Target, an elongation factor EFG domain-containing protein from Steroidobacteraceae: MHPELPIECRCWHRHERFQLAFARQAMEVLPRREDTAFAAGARGLTLLAETEMALERPLRVLREVYGNALGIDPPAIRYRHGAEIEEPHMGLRVLCAPQYFDAVRRDLYLRTASIMDAEVNRSFGIVRATGPQVALFGFPDRLIQLTQGQGKLVMWLSHYAPVQEPPPGGSAA

Starting nanobody: QLQLVESGGGLVQAGGSMRLSCAASRNIGDLYAGWHRQAPGKQRELVAKIVGDLTSYADSVKGRFTISRDNTKNTVYLQMNSLKVEDTAVYYCAARDPVGGAYYWGQGTQVTVSS

Folding the sequences together gives this model.
């Protein structure tokens, strides 16, 4: 079975009346990869991706082809509706030089992600974490900033779980 | 921090209708928003939630209540129809802040259903 693709990103053409025609043309120039899929529709082109990072290549190609005519919506989560509404949870691993380890660990801690394992020695730092995709948007770019472009990130879809409910708000009194 | 302000509560006769509003201080997009309620002496309970385009309801309100949102106004709504005395409670809005991913609660609005 191909992995579930939990992230979507809508693209559209600023000057085209018929977005379906744009979307079909755009699909012809996009690279085919296992971590992405594409759908043409009346609202334009929908990119589907396993991770936020997997959107980078198809978006780069589209920007090269369409330039300023390309509209890109912010990435969104594809929720799943079974017995309950479910959201994607991602696993991730960061490898970085030891001097960046504390900053990376602190950033992930400040998100609602859970640090599963963290290890640092003289040669490297490793942080393994899991969390809902909603908490992880922007982390790849943040990691570049934290590590001065020297960190390595692997991310994958781990599982779906029921949408996290807010902590009990009225239980104190 | 995300701020949420509920409005629209008050007194209504059984069988009547009422719409609650939850105004957010910033756009929360497709993230979790939900209505909860707390009757006197009871624990706060989920009434309805909306995440993306998907909605979910407590069994006690299915078919009578509808959650919706208008992201152009940063507002989440709860349309309550066929109200019962048992619906009397303080209604709270909760939503997930896109900045930082934490949840926040509003201060609540009273709904009182009279027979």
């Amino acid at each position: 079975m191909h992995p579930e693709l939990p992230i979507e990103c809508r693209c559209w053409h600023r000057h085209e009346r018929f977005q379906l025609a744009f979307a079909r043309q755009a699909m012809e120039v996009l690279p085919r990869r296992e971590d992405t899929a594409f759908a043409a529709g009346a609202r334009g082109l929908t990119l589907l991706a396993e991770t936020e990072m997997a959107l980078e290549r198809p978006l780069r190609v589209l920007r090269e082809v369409y330039g300023n005519a390309l509209g890109i919506d912010p990435p969104a989560i594809r929720y799943r509706h079974g017995a309950e509404i479910e959201e994607p949870h991602m696993g991730l691993r960061v490898l970085c030089a030891p001097q960046y380890f504390d900053a990376v660990r602190r950033d992930l801690y400040l998100r609602t992600a859970s640090i599963m394992d963290a290890e640092v020695n003289r040669s490297f730092g490793i942080v393994r974490a899991t969390g809902p995709q909603v908490a992880l948007f922007g982390f790849p770019d943040r990691l570049i900033q934290l590590t001065q472009g020297q960190g390595k990130l692997v991310m994958w879809l781990s599982h779906y779980a029921p949408v996290q409910e807010p902590p009990p708000g009225g239980s104190a009194a | 921090q995300l701020q949420l302000v509920e409005s629209g509560g008050g007194l209504v006769q059984a069988g009547g209708s009422m719409r609650l509003s939850c105004a957010a201080s910033r756009n929360i997009g497709d993230l979790y928003a939900g209505w909860h309620r707390q009757a006197p002496g009871k624990q706060r309970e989920l009434v309805a939630k909306i995440v993306g385009d998907l909605t979910s309801y407590a069994d006690s309100v299915k078919g009578r209540f509808t959650i919706s949102r208008d992201n152009t106004k940063n507002t989440v709504y709860l349309q309550m129809n066929s109200l019962k005395v048992e619906d009397t409670a303080v209604y709270y809005c909760a939503a997930r802040d896109p900045v930082g991913g934490a949840y926040y609660w509003g201060q609540g609005t009273q709904v009182t259903v009279s027979s």

The site took in the target's proline-rich tail (V163 to G169), a patch formed by Y79, H81 and I85, and V134 in a helix. In the starting model, binder Y32, H36, A94, Y103 and W105 surrounded target P166, and binder K49 formed a salt bridge with target E165. The binder's V51, L54 and S56 covered the patch, while its L31 and R96 lay against target V134.

All structures and binding outcomes here were computed, and none was measured. Numbering is sequential along each chain. The baseline means the best design at that point.

## Round 1: G100T

G100T was predicted to be indistinguishable from the baseline and was not kept. Neither residue made steady target contact at this CDR3 position, and losing binder R44's contact with target G169 had no evident cost.

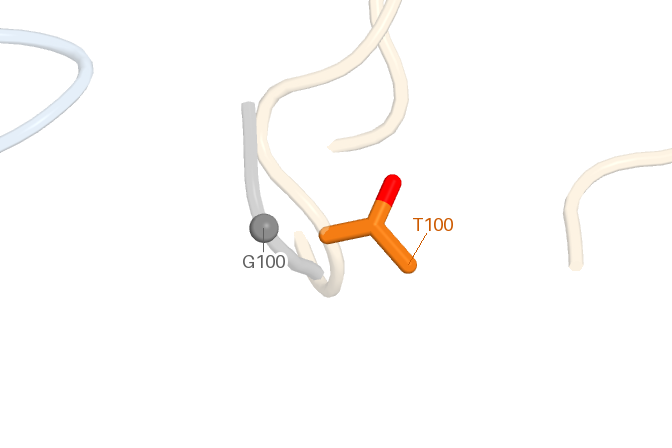
G100T, with the old side chain gray and the new one orange; target residues, otherwise blue, are too distant to appear. Here and below, any dashes link polar atoms that lie close in one sampled model; the text goes by what most predictions agree on, which may be fewer bonds.

## Round 2: L31D, A94E

L31D with A94E brought a large loss in predicted engagement, and both were dropped. L31 in CDR1 had rested on target V134, and A94 in CDR3 on target P166. The variant could not be placed reliably. Burying acids against these nonpolar residues was probably costly, though either substitution could have been responsible.

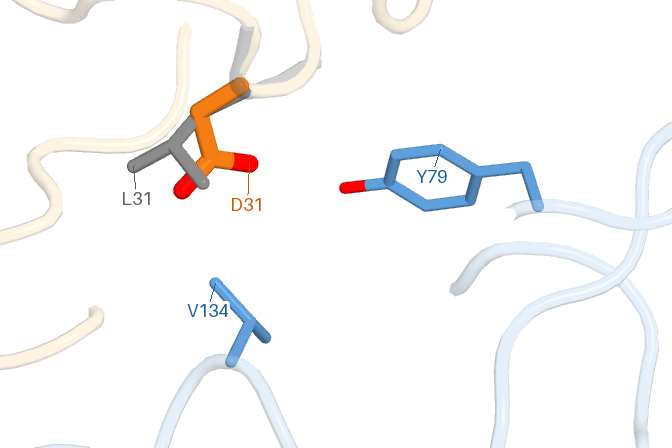
L31D overlaid on the baseline pose, near target Y79 and V134.

## Round 3: L54F, S56K

Carrying L54F and S56K, the nanobody was predicted to be a stronger binder, and it became the baseline. In CDR2, F54 covered target Y79, H81 and I85 as leucine had, while K56 gave up serine's contact with I85. An aromatic ring may suit this partly aromatic patch better, but neither substitution was tested alone.

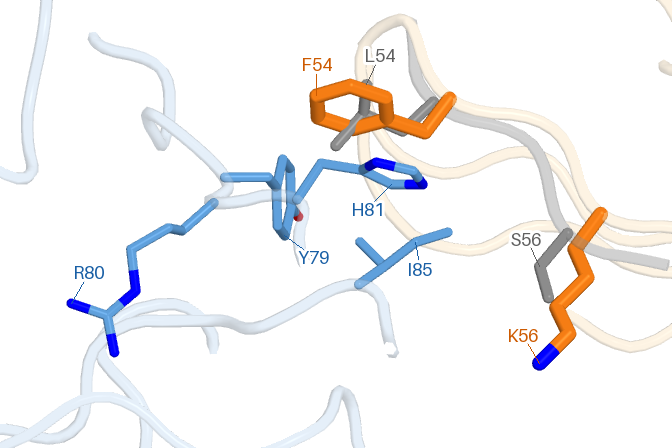
L54F and S56K beside target Y79, R80, H81 and I85.

## Round 4: D97E

The modelled grip of the D97E variant neither tightened nor loosened, so aspartate stayed. Neither acid engaged the target consistently from this CDR3 position, so the extra length presumably had nothing to reach.

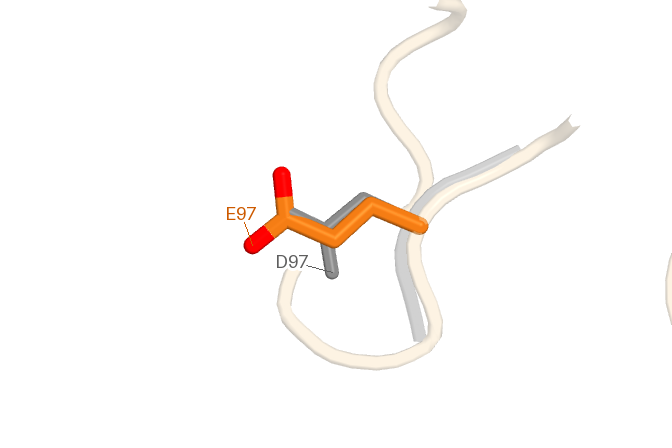
D97E, with no target residue near enough to draw.

## Round 5: G101N, Y103S

With G101N and Y103S, the binder was expected to attach far less firmly, and neither was kept. In CDR3, N101 gained a hydrogen bond to target T112 and packed against A135, which glycine had only grazed. However, binder Y103 had lain along target Q164 to P167 and hydrogen-bonded to the Q164 backbone, whereas serine reached only P166. Binder Y32 also lost its hydrogen bond to target E165. The damage at the tail probably outweighed the new contacts.

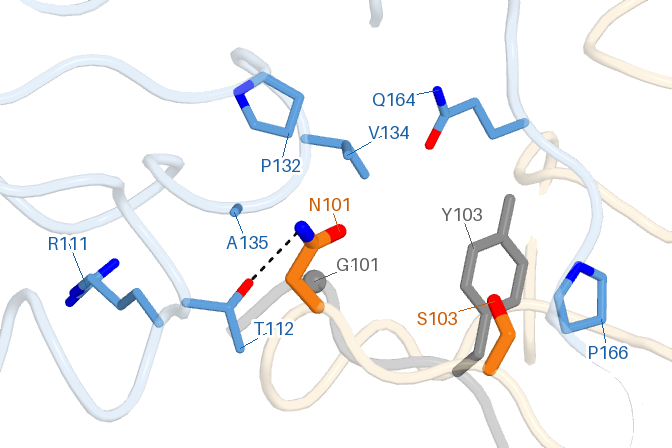
Y103S and G101N with target residues including T112, A135, Q164 and P166.

## Round 6: V51W, F54T, R96F, G100W

V51W, F54T, R96F and G100W together were predicted to bind far more loosely, and the baseline stood. Binder V51 and F54 had covered the target's Y79 patch, and G100 had skimmed target R111 and A135. Binder R96 had contacted target V134 and Q164 and formed a salt bridge with E87. No dependable pose emerged, so crowding by the tryptophans, the lost ring and the lost charge all remained possible causes.

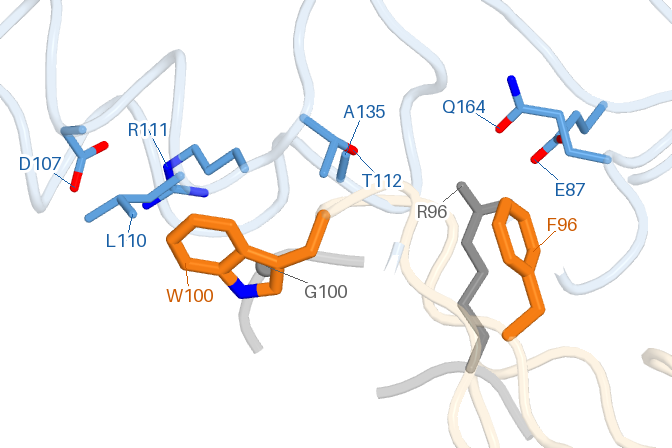
R96F and G100W overlaid on the baseline pose, near target E87, R111, A135 and Q164.

## Round 7: Y103A

The computed outcome of Y103A was a large loss, and tyrosine stayed. Like serine, alanine retained only target P166. Binder Y32 and H36 came away from that proline, and Y32 lost its hydrogen bond to target E165. A new salt bridge from binder K49 to target E84 did not compensate. This isolated the importance of Y103, whose ring probably held the tail in place for its neighbours.

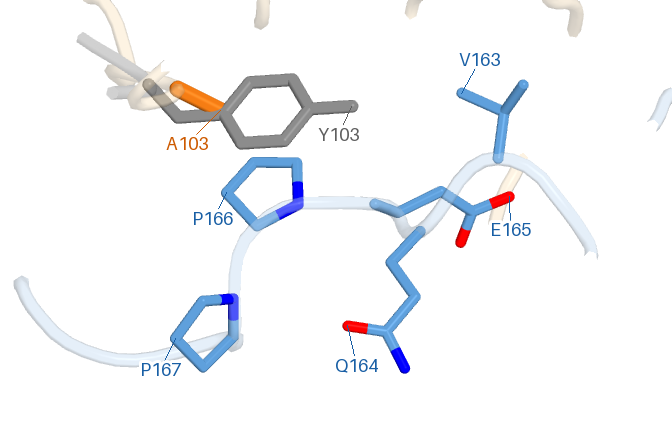
Y103A beside target V163 to P167.

## Round 8: G52W, A94I, R96Y, Y103M

Carrying G52W, A94I, R96Y and Y103M, the nanobody was modelled as a far weaker binder and was discarded. It had no reliable placement. The substitutions removed the Y103 ring and the charge paired with target E87, while adding bulk beside target Y79 and P166. Losing the tyrosine might have been enough, judging by round 7.

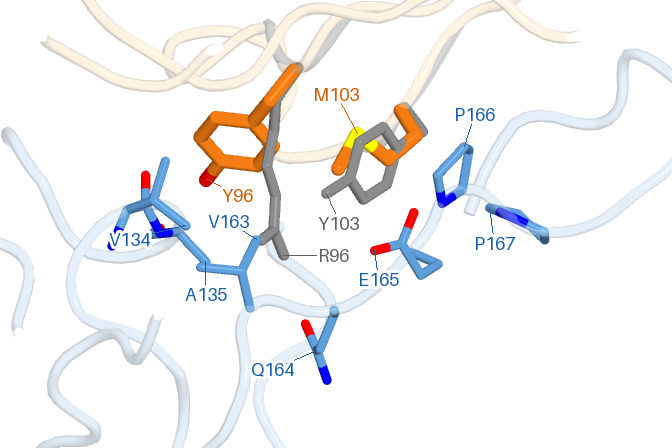
Y103M and R96Y overlaid on the baseline pose, near target V134, A135 and V163 to P167.

## Round 9: Y32I

The predicted grip of the Y32I variant loosened sharply, so it was dropped. Y32 in CDR1 had lain against target V163, E165 and P166 and hydrogen-bonded to E165. Isoleucine offers neither a flat ring nor a hydroxyl, which may explain why no convincing complex was modelled.

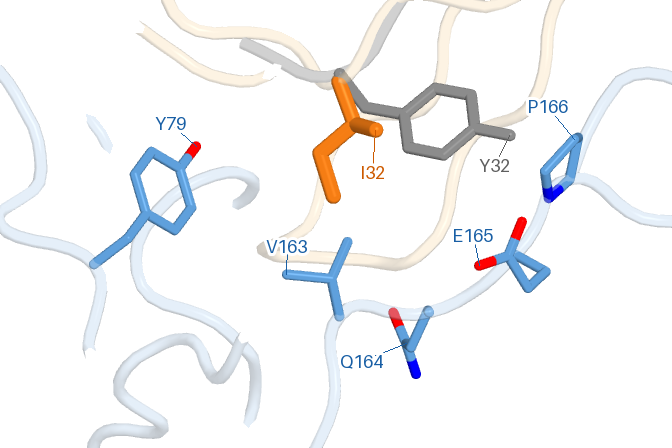
Y32I overlaid on the baseline pose, near target Y79 and V163 to P166.

## Round 10: D30N

With D30N, the binder was expected to attach more firmly, and this became the baseline. The CDR1 aspartate had only brushed target Y79, whereas asparagine hydrogen-bonded to the backbone of target I77. An amide can donate a hydrogen bond where a carboxylate cannot, a plausible reason for the gain. Binder V51 meanwhile lost contact with target V163.

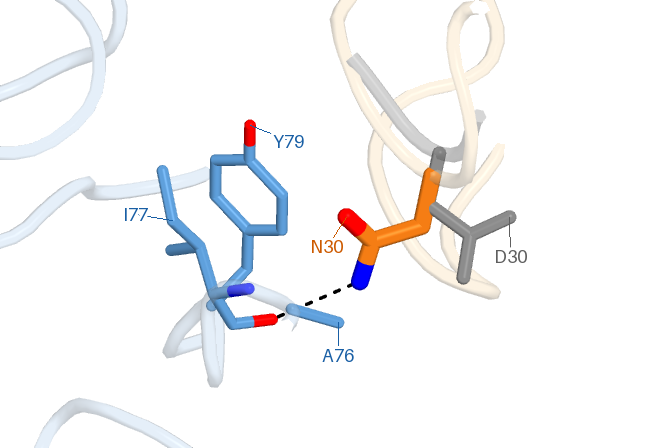
D30N beside target A76, I77 and Y79.

## Round 11: L31A, V99G, G100T, A102K

L31A, V99G, G100T and A102K together were predicted to bind more tightly, and all were carried forward. A31 surrendered most of leucine's contact with target V134, but three largely idle CDR3 positions engaged. The G99 backbone hydrogen-bonded to target R111 and V134, the T100 backbone bonded to target T112, and K102 rested against T112. Since G100T alone had been neutral earlier, glycine's flexibility at 99 may have let the loop settle, though that was not tested separately.

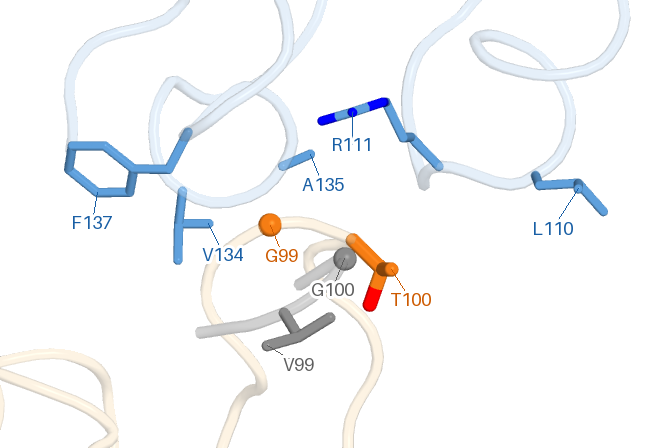
G100T and V99G beside target L110, R111, V134, A135 and F137.

## Round 12: V51F, T100I

V51F with T100I reduced computed engagement, and neither was kept. F51 added target V163 to valine's contacts, while I100 retained backbone bonding to target T112 and leaned on R111. Elsewhere, binder N30, H36 and F54 lost packing against target Y79, P166 and R80 respectively. The extra bulk may have shifted the binder, but these mixed changes gave no clear explanation.

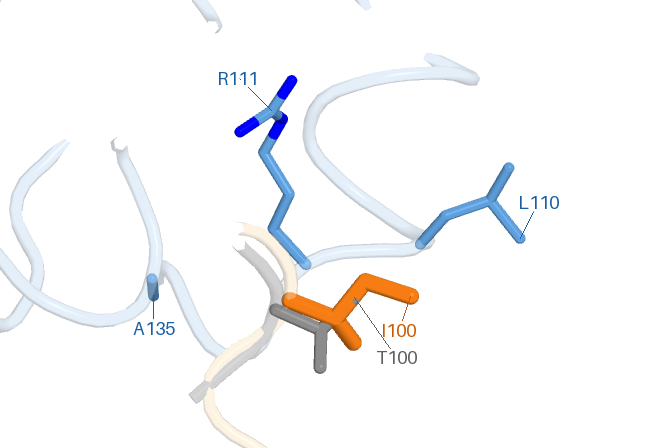
T100I beside target L110, R111 and A135.

## Round 13: K102A

Carrying K102A, the nanobody was predicted to bind no differently, so lysine stayed. Alanine only grazed target T112, where lysine had packed. That contact apparently mattered little, making A102K an unlikely source of the gain in round 11.

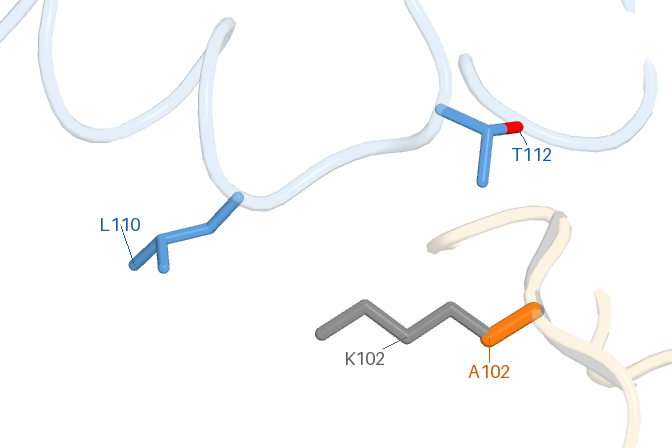
K102A beside target L110 and T112.

## Round 14: N30F, Y32N, F54L, Y103L

The modelled grip loosened greatly with N30F, Y32N, F54L and Y103L, and the baseline stood. No trustworthy pose remained. The variant lacked the amide that had bonded to target I77, the ring over the Y79 patch and both tyrosines on the tail. Replacing either tyrosine alone had already been costly, so they were the likeliest cause.

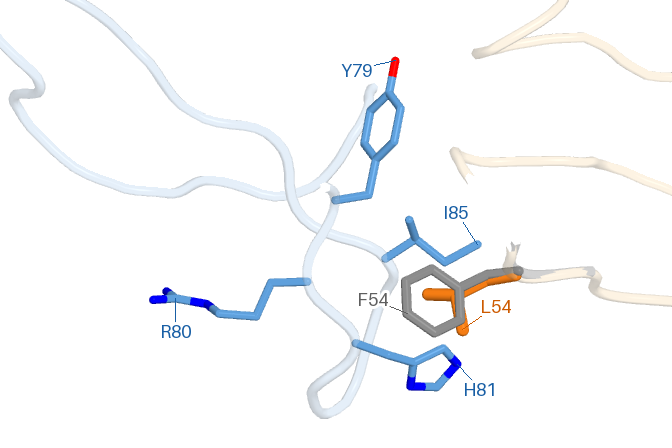
F54L overlaid on the baseline pose, near target Y79, R80, H81 and I85.

## Round 15: R96Y, T100Y

With R96Y and T100Y, the binder was expected to attach less firmly, and both were dropped. Y96 still met target V134 but could not replace arginine's salt bridge to E87. Y100 lost the backbone hydrogen bond to target T112 and made only glancing contacts. Either polar loss could have accounted for the decline.

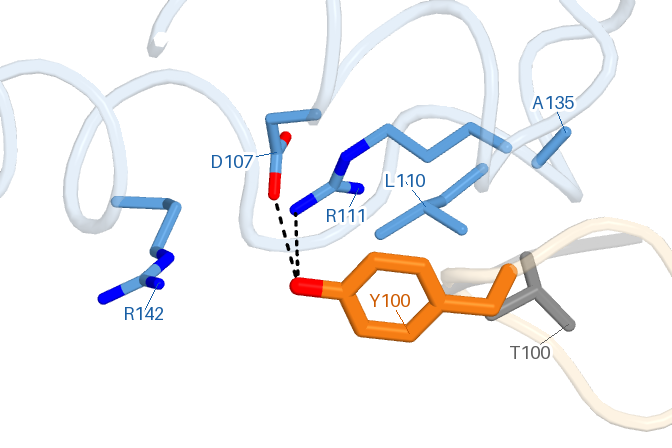
T100Y near target D107, L110, R111, A135 and R142.

## Round 16: N30D, V51I, P98V, G99I

N30D, V51I, P98V and G99I together were predicted to bind more loosely and were not kept. Binder I51 and V98 gained packing against target V163 and V134 respectively. However, D30 lost the hydrogen bond to target I77, and I99 lost glycine's bonds to target R111 and V134. The added nonpolar contact seemed a poor trade, consistent with round 10.

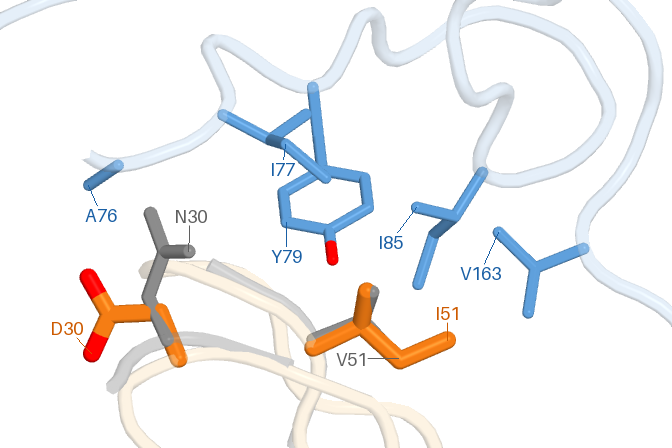
V51I and N30D beside target A76, I77, Y79, I85 and V163.

## Round 17: V51I, G52K

The computed outcome of V51I with G52K was a loss, leaving the baseline unchanged. I51 again reached target V163. K52 formed a salt bridge with target E8 and pressed against Y79, which glycine had hardly met. Binder N30 and F54 both lost Y79, and N30 lost its bond to target I77, suggesting that the larger residues displaced more useful contacts.

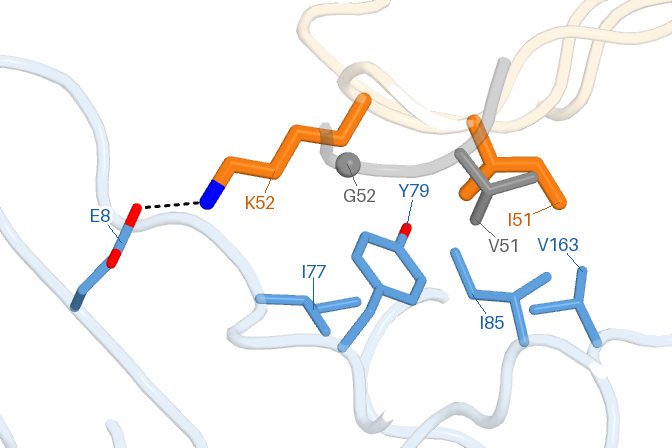
V51I and G52K beside target E8, I77, Y79, I85 and V163.

## The final design

The best design came from round 11 and was predicted to bind far better than the start. It carried D30N, L31A, L54F, S56K, V99G, G100T and A102K.

Final nanobody: QLQLVESGGGLVQAGGSMRLSCAASRNIGNAYAGWHRQAPGKQRELVAKIVGDFTKYADSVKGRFTISRDNTKNTVYLQMNSLKVEDTAVYYCAARDPGTGKYYWGQGTQVTVSS

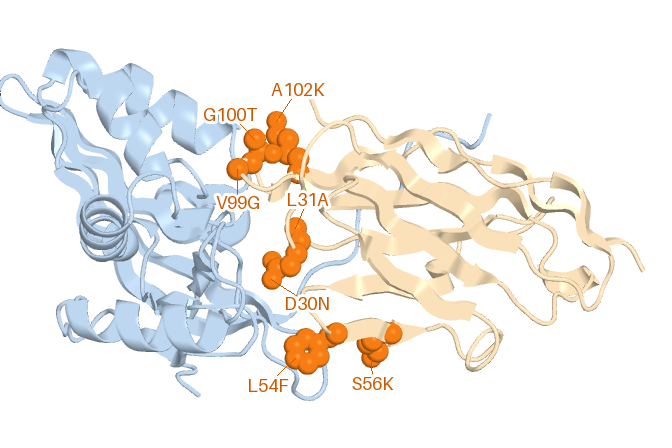
The final complex, with the target pale blue, the binder pale orange and side chains that differ from the start as orange spheres.

The predictions most clearly favored tyrosines at binder positions 32 and 103, supplying rings and hydrogen bonds to the target's tail around P166. Binder H36, K49, A94 and W105 completed that site. They also favored asparagine at 30 for the target's I77 backbone. Evidence from combined substitutions supported phenylalanine at 54 over the target's Y79 patch, arginine at 96 opposite target E87, and G99 with T100 for backbone bonding to target R111, T112 and V134.

The substitutions tried alone at binder positions 97 and 102 made little predicted difference. The models argued against replacing either tyrosine and, less certainly, against acids at 31 and 94 or extra bulk at 51, 52 and 99.